Client: The target is a DUF5666 domain-containing protein: MCWRQCCLVVMALAISSAVWGQEEEPVPRKRFQTKPEDKPAEVKLVPAGSVTGRISKVSEDGRSISVIVTFRVQEPNPQANPRDPRTYFRWVDRQQEIEYELAEDVKVRLPPPSPYQVDEKGKPVFKPFKPDPKADPDFRLGGVKGEVKDLTSGMMVTLELKRALVPGKPINQAPLRVTVVKVQNYAPNP

The starting minibinder is: NPPPRRLSKKQFMELAQRNEDRFIERFIEKNGGNVSEEIIAQLRKEYQELVEEFWRTVARQRRRQ

Modelled complex:
């Protein structure tokens, strides 16, 4: 089971890398964008939901992250009672490593500091985090402002996604871009 | 209440095919819609191997009676 999930994770990473930027050039695009300019089609970004998973890798250029995502899959149950078809399938967690492109203006949100602190005299105090909108204009996203360089493998994150609508492609095939990375917790420290 | 019915091989394979297709569809969707046919074929092959192995077990059990 672990081995199969690891194999699928590797293939998913390769798939994500290979899918972008490939064959649009060699396929003759019917010339409906005939016109005029050199191609910047205006692209709409629409919300595409969210994904939660654990960071496995951040690219060296900081333009993408790979995330291990868990899928619930119904698979044949090797422990089924052959006389009871209700037991023939079971839910199994299968993990896939998926590489996501970060939007140019991606926002990174880190967990807020603990409200349970100790003052300079060693006395326990409760100090709830209060965001500063002047220093952090995106405070409504929760947490504290971070940067892509703060992202490391092992972090649990929630990615908010948008699709880049391309004329002629169905919406479920439109490219995904990460617009917000919310870190849920840091990687466990040894 | 009617007793639970045994699934025929055909009925089981149809259910397994639906479960496989749902997994593949979700996988493609999460990858932005563009996944190579080679990778899809590998994922399908792995799922189908589980299905075939399971059915051999059911068939063996049915013959033992």
């Amino acid at each position: 089971m672990c081995w199969r999930q690891c194999c699928l994770v590797v293939m998913a990473l390769a798939i994500s890398s290979a899918v972008w930027g490939q064959e649009e050039e060699p396929v003759p695009r019917k010339r409906f964008q005939t016109k005029p300019e050199d191609k910047p089609a205006e692209v709409k970004l629409v919300p595409a939901g969210s994904v939660t998973g654990r960071i496995s890798k951040v690219s060296e250029d900081g333009r993408s992250i790979s995330v291990i995502v868990t899928f619930r899959v119904q698979e044949p149950n090797p422990q089924a009672n052959p006389r009871d078809p209700r037991t023939y399938f079971r839910w199994v967690d299968r993990q896939q490593e998926i590489e996501y492109e970060l939007a140019e203006d991606v926002k990174v949100r880190l967990p807020p500091p603990s409200p349970y602190q100790v003052d300079e005299k060693g006395k326990p105090v409760f100090k709830p985090f209060k965001p500063d909108p002047k220093a952090d204009p995106d405070f409504r996203l929760g947490g504290v402002k971070g940067e892509v360089k703060d992202l490391t493998s092992g972090m649990m994150v929630t990615l908010e996604l948008k699709r880049a609508l391309v004329p002629g492609k169905p919406i479920n095939q439109a490219p995904l871009r990460v617009t917000v990375v919310k870190v849920q917790n840091y990687a466990p420290n040894p | 209440n009617p007793p639970p019915r045994r699934l025929s091989k055909k009925q089981f394979m149809e259910l397994a095919q639906r479960n496989e297709d749902r997994f593949i569809e979700r996988f493609i969707e999460k990858n932005g819609g563009n996944v190579s046919e080679e990778i899809i074929a590998q994922l399908r092959k792995e799922y189908q191997e589980l299905v075939e192995e399971f059915w051999r077990t059911v068939a063996r059990q049915r013959r033992r009676q």

Consultant: All structures and outcomes here are computed predictions, untested by experiment.

Client: Will the target be bound less tightly after the binder mutations F23Q/R26F?

Consultant: Yes, less tightly, by prediction. In the binder's first helix, F23 rests against target F71 and V73, whereas Q23 keeps only V73. The new F26 reaches target F71, but binder N31 leaves target I98, and binder E46 loses its salt bridge to target R94. A ring at 26 apparently cannot make up for a polar residue at 23. The starting design remains the incumbent.

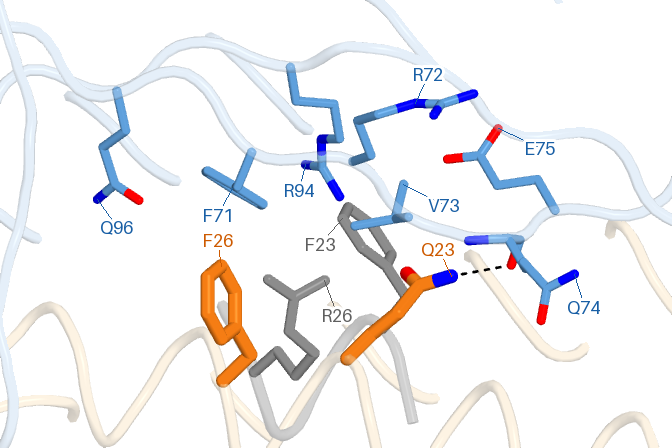
F23Q/R26F near target F71, R72 and V73, with old side chains gray, new ones orange and target residues blue. These views use one predicted model apiece and draw its polar contacts as dashes; a bond that most other predictions lack is treated as absent in the text.

Client: I need a binder at least as good as the incumbent. Does the R5L/F12I mutant clear that bar?

Consultant: No, it is predicted to fall short. Loop position 5 only grazes the target either way. First-helix F12 lies against target Y88 and F89, while I12 reaches only Y88, and the binder shifts. Isoleucine may be too compact to span both rings.

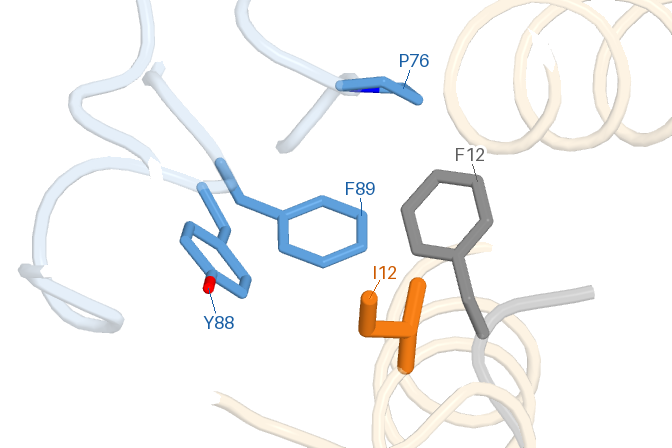
F12I beside target P76, Y88 and F89.

Client: Rate N34H/I39T: helps, hurts, or neutral?

Consultant: Neutral in the predictions, so the incumbent stays. Loop residue 34 brushes target Q173 before and after, and second-helix residue 39 has no lasting contact in either form. Binder K30 gains a backbone hydrogen bond to target Y100, while the E46 salt bridge disappears.

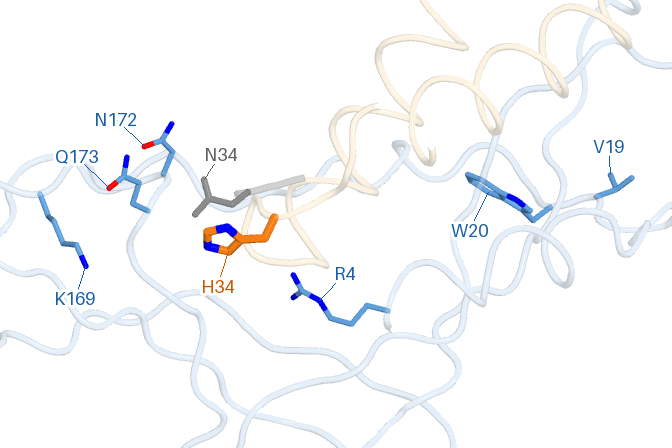
N34H near target K169, N172 and Q173.

Client: If the binder carried L7E/L50F, would its binding get stronger?

Consultant: No, it is expected to weaken greatly, and no reliable bound arrangement emerges. Loop residue L7 normally sits against target P85 and Y88, and second-helix L50 against target E75 and P76. A charge on the first patch or extra bulk on the second could be responsible.

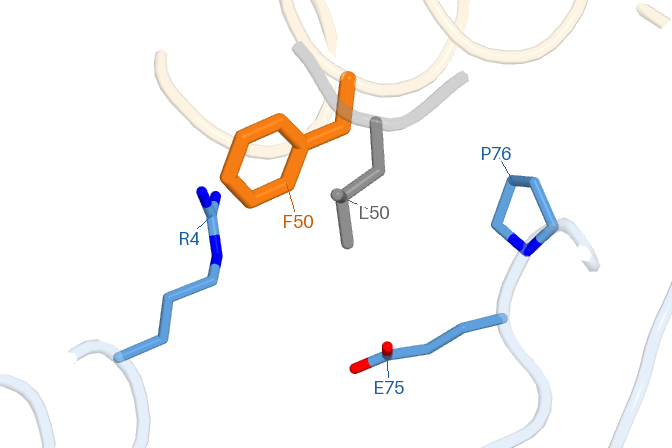
L50F, overlaid on the incumbent's pose, near target E75 and P76.

Client: What is your verdict on E46D/Y47R: a help, a hindrance, or neither?

Consultant: A large predicted hindrance. In the second helix, the shorter D46 loses the bridge to target R94. R47 keeps tyrosine's hydrogen bond to the target Q74 backbone, but its packing shrinks from target V73, Q74 and E75 to E75 alone, and the binder moves. Since the bridge also vanishes in a neutral mutant, I suspect the lost ring matters more.

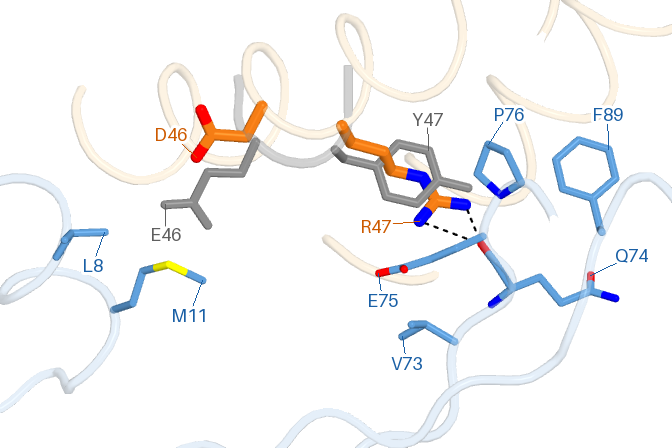
E46D/Y47R beside target V73, Q74, E75 and P76.

Client: Will the target be bound less tightly after K30V/L50V?

Consultant: Yes, modelled binding is looser. First-helix K30 hardly meets the target, whereas V30 nestles against target V69 and F71 and makes a backbone hydrogen bond to Y100. However, V50 loses target E75, and the shifted binder gives up the contacts of F23, F27 and N31 with target F71, Q96 and I98, respectively. The local gain seems outweighed.

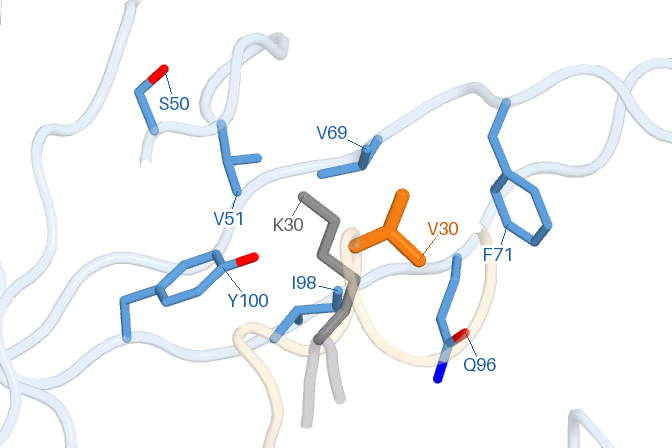
K30V among target V51, V69, F71 and Y100.

Client: Does R26Y/G33M at least match the incumbent?

Consultant: No, it falls short in the predictions. R26 skims target R72, while Y26 settles on target F71; loop residue 33 stays marginal. The binder repositions and its F23 loses target F71, so the new ring may displace an existing contact.

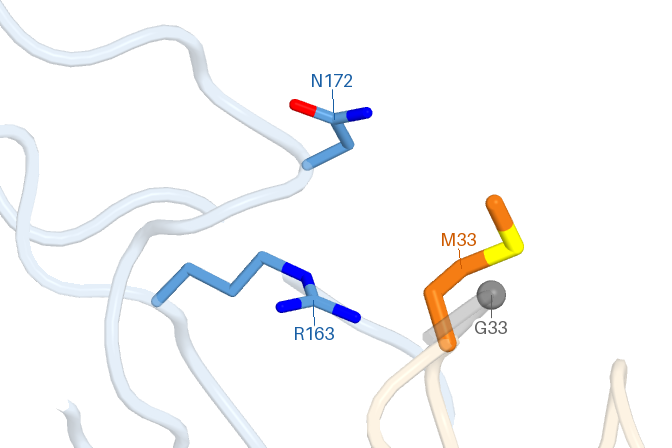
G33M near target R163 and N172, with the old binder overlaid on the new pose.

Client: Rate E29I/L43V: helps, hurts, or neutral?

Consultant: It hurts predicted binding badly. Neither first-helix position 29 nor second-helix position 43 steadily touches the target, before or after. Yet binder F23, E46 and Y47 lose contacts with target F71, R94 and Q74, respectively. Direct contacts don't explain this; perhaps two beta-branched residues, which suit helices poorly, disturb the fold.

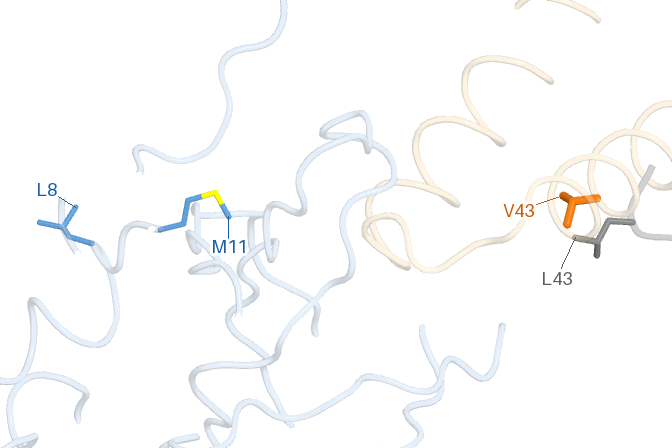
L43V with target L8 and M11.

Client: If the binder carried Y47Q/L50Q, would it bind more strongly?

Consultant: No, it is predicted to weaken sharply, with no dependable placement on the target. Binder Y47 and L50 together cover target V73 through P76. Two flexible, polar glutamines probably cannot replace that broad, largely nonpolar surface.

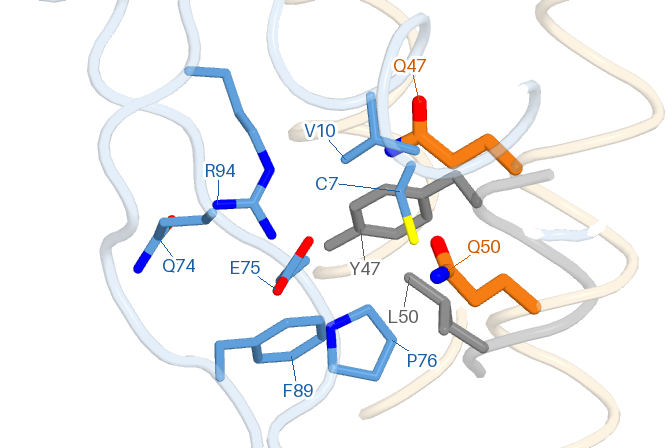
Y47Q/L50Q with target Q74, E75 and P76.

Client: Is N19S/F27H a help, a hindrance, or neither?

Consultant: A severe hindrance, as computed. In the incumbent's first helix, N19 leans on target Q74 and F27 on target Q96. The mutant cannot be placed with confidence, so its contacts are unknown. Shortening 19 or making 27 more polar might undermine this helix's fit.

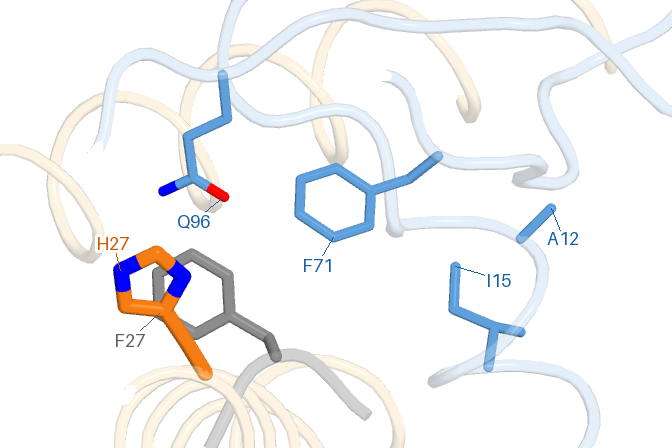
F27H with target F71 and Q96.

Client: Will the target be bound less tightly after N19L/V58I?

Consultant: No, more tightly, according to the predictions. L19 keeps target Q74 and adds F89. In the second helix, V58 only grazes target Y88, whereas I58 fits against both P82 and Y88. Both mutations plausibly extend nonpolar coverage, though neither can be credited alone, and the gain comes despite losing the E46 bridge. This mutant becomes the incumbent.

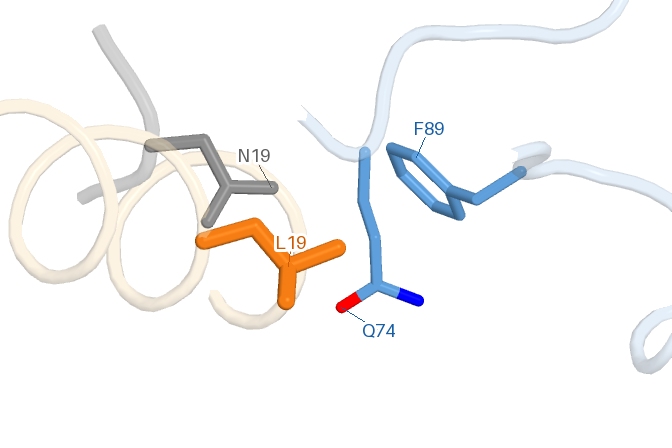
N19L beside target Q74 and F89.

Client: I need something at least as good as that incumbent. Does F23M/K30A qualify?

Consultant: No, it is predicted to fall short. M23 retains target V73 but loses F71, and A30, like the lysine, makes only glancing contacts. Binder R26 gains target W91 and the E46 bridge returns, but binder Y47 and L50 lose target V73 and E75, respectively. Thinner packing along this target strand may be the cost.

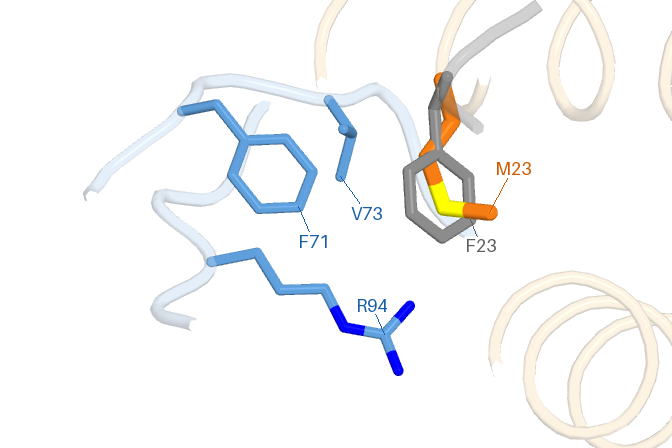
F23M beside target F71, V73 and R94.

Client: Rate F12L/Q65K: helps, hurts, or neutral?

Consultant: It hurts greatly in the model. L12 still meets target Y88 and F89, but at the binder's tail, K65 loses glutamine's hydrogen bond to target R83. The binder shifts, with F27, I39 and Y47 leaving target I98, Q96 and V73, respectively. The altered shape at 12 or a positive charge near the target arginine could contribute.

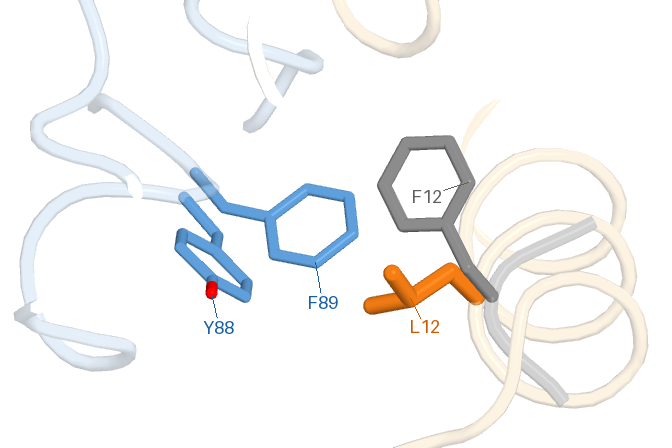
F12L beside target Y88 and F89, with the old binder overlaid on the new pose.

Client: If the binder carried P3S/P4L, would binding get stronger?

Consultant: No, predicted binding stays about the same. These prolines in the opening loop merely brush target R86 and P85. S3 has no steady contact and L4 only skims target R83 through R86, so little seems at stake. Neither mutation is kept.

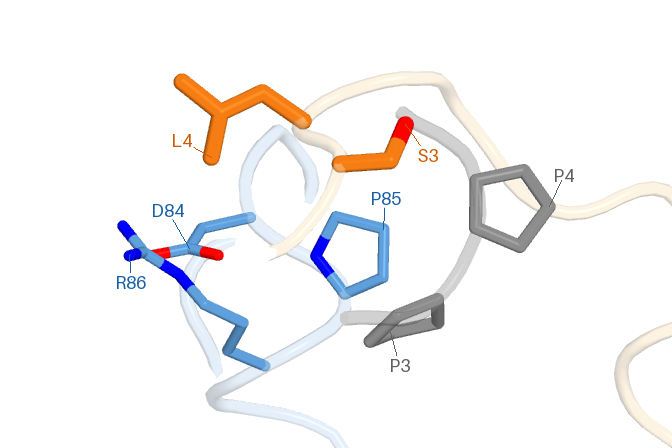
P3S/P4L near target D84, P85 and R86, with the old binder overlaid on the new pose.

Client: What is your verdict on F23M/N31A: a help, a hindrance, or neither?

Consultant: A predicted help, and the new incumbent. Here M23 holds both target F71 and V73. At the end of the first helix, A31 gives up asparagine's contact with target I98 but keeps the backbone hydrogen bond to target Y100. As with F23M/K30A, binder R26 gains target W91, the E46 bridge returns and Y47 loses target V73, so those changes don't explain the opposite outcome. Methionine's fit seems to depend on its neighbours: introducing A31, keeping K30, or both may matter.

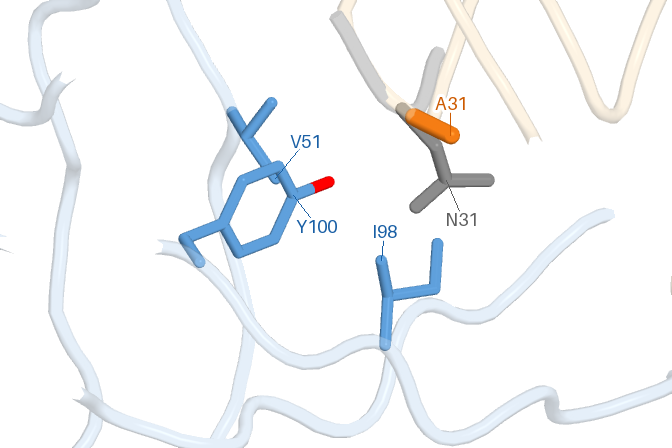
N31A near target V51, I98 and Y100, with the old binder overlaid on the new pose.

Client: Will the target be bound less tightly after R5G/L50K?

Consultant: No, about equally tightly by prediction, so the incumbent stands. Position 5 remains peripheral. K50 preserves leucine's contact with target P76 and adds packing and a salt bridge with target E75. It also approaches the positive target R94, which may cancel the benefit.

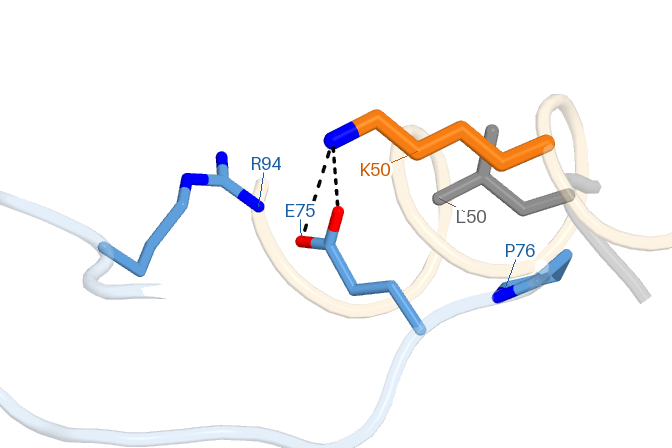
L50K beside target E75, P76 and R94.

Client: Does Q17K/Q42R clear the bar the incumbent sets?

Consultant: Yes, it is a predicted match, though it isn't carried forward. First-helix position 17 has no stable target contact either way. In the second helix, R42 forms a hydrogen bond to target Q96 that Q42 lacks, but such a bond may gain little over bonding to water.

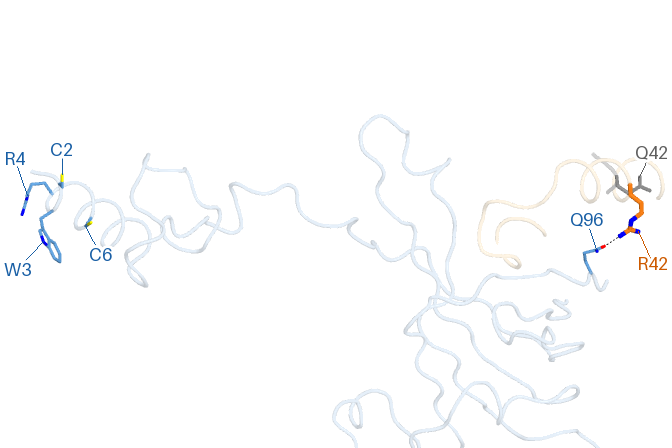
Q42R with target Q96, W3 and R4.

Client: Rate R5G/R6Y: helps, hurts, or neutral?

Consultant: Neutral, as modelled, leaving the incumbent in place. Both arginines only graze target P85. G5 stays marginal, while Y6 lies against target P82 and R83. Ordering a flexible loop may cost about what that contact provides.

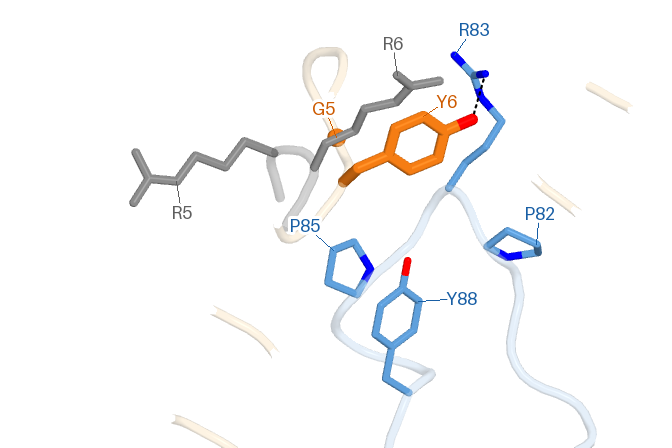
R5G/R6Y near target P82, R83, P85 and Y88.

Client: Which design is best overall?

Consultant: The one carrying N19L/F23M/N31A/V58I, predicted to be far better than the start, with a confidently modelled interface: NPPPRRLSKKQFMELAQRLEDRMIERFIEKAGGNVSEEIIAQLRKEYQELVEEFWRTIARQRRRQ

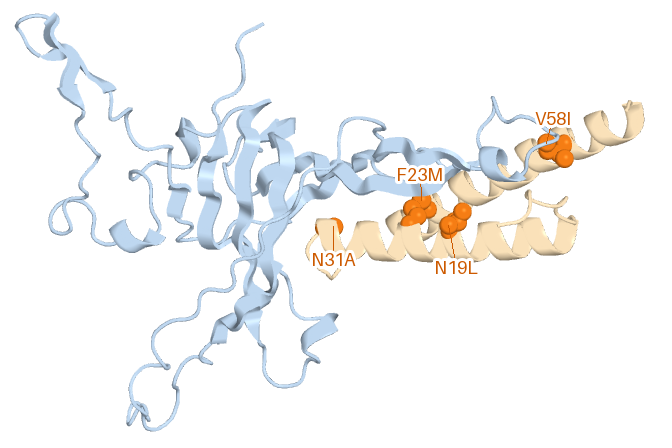
The final complex, with the target pale blue, the binder pale orange and side chains that differ from the start as orange spheres.

Client: What does this target want from a binder?

Consultant: The predictions favor broad nonpolar coverage of two areas. Around target P82, P85, Y88 and F89, binder L7, F12, L15, A16, L19, F54 and I58 supply it, with leucine at 19 and isoleucine at 58 favored as a pair. Along target F71 through P76, they favor a hydrophobic residue at 23 that reaches both F71 and V73, best as methionine alongside A31, and retaining the rings of F27 and Y47. Binder position 50 accepts leucine or lysine, and position 31 bonds to target Y100 through the backbone, needing no large side chain.

Extra polar bonds and contacts from the opening loop bring little predicted gain, and the E46 bridge appears dispensable. Because the mutations come in pairs, individual blame is uncertain, but the predictions favor avoiding charge at 7, polar replacements at 23, aromatics at 26, loss of the rings at 12, 27 and 47, and replacement of K30. They also caution against beta-branched residues at 29 and 43, where a binder can apparently be harmed without any direct contact changing at the mutated sites.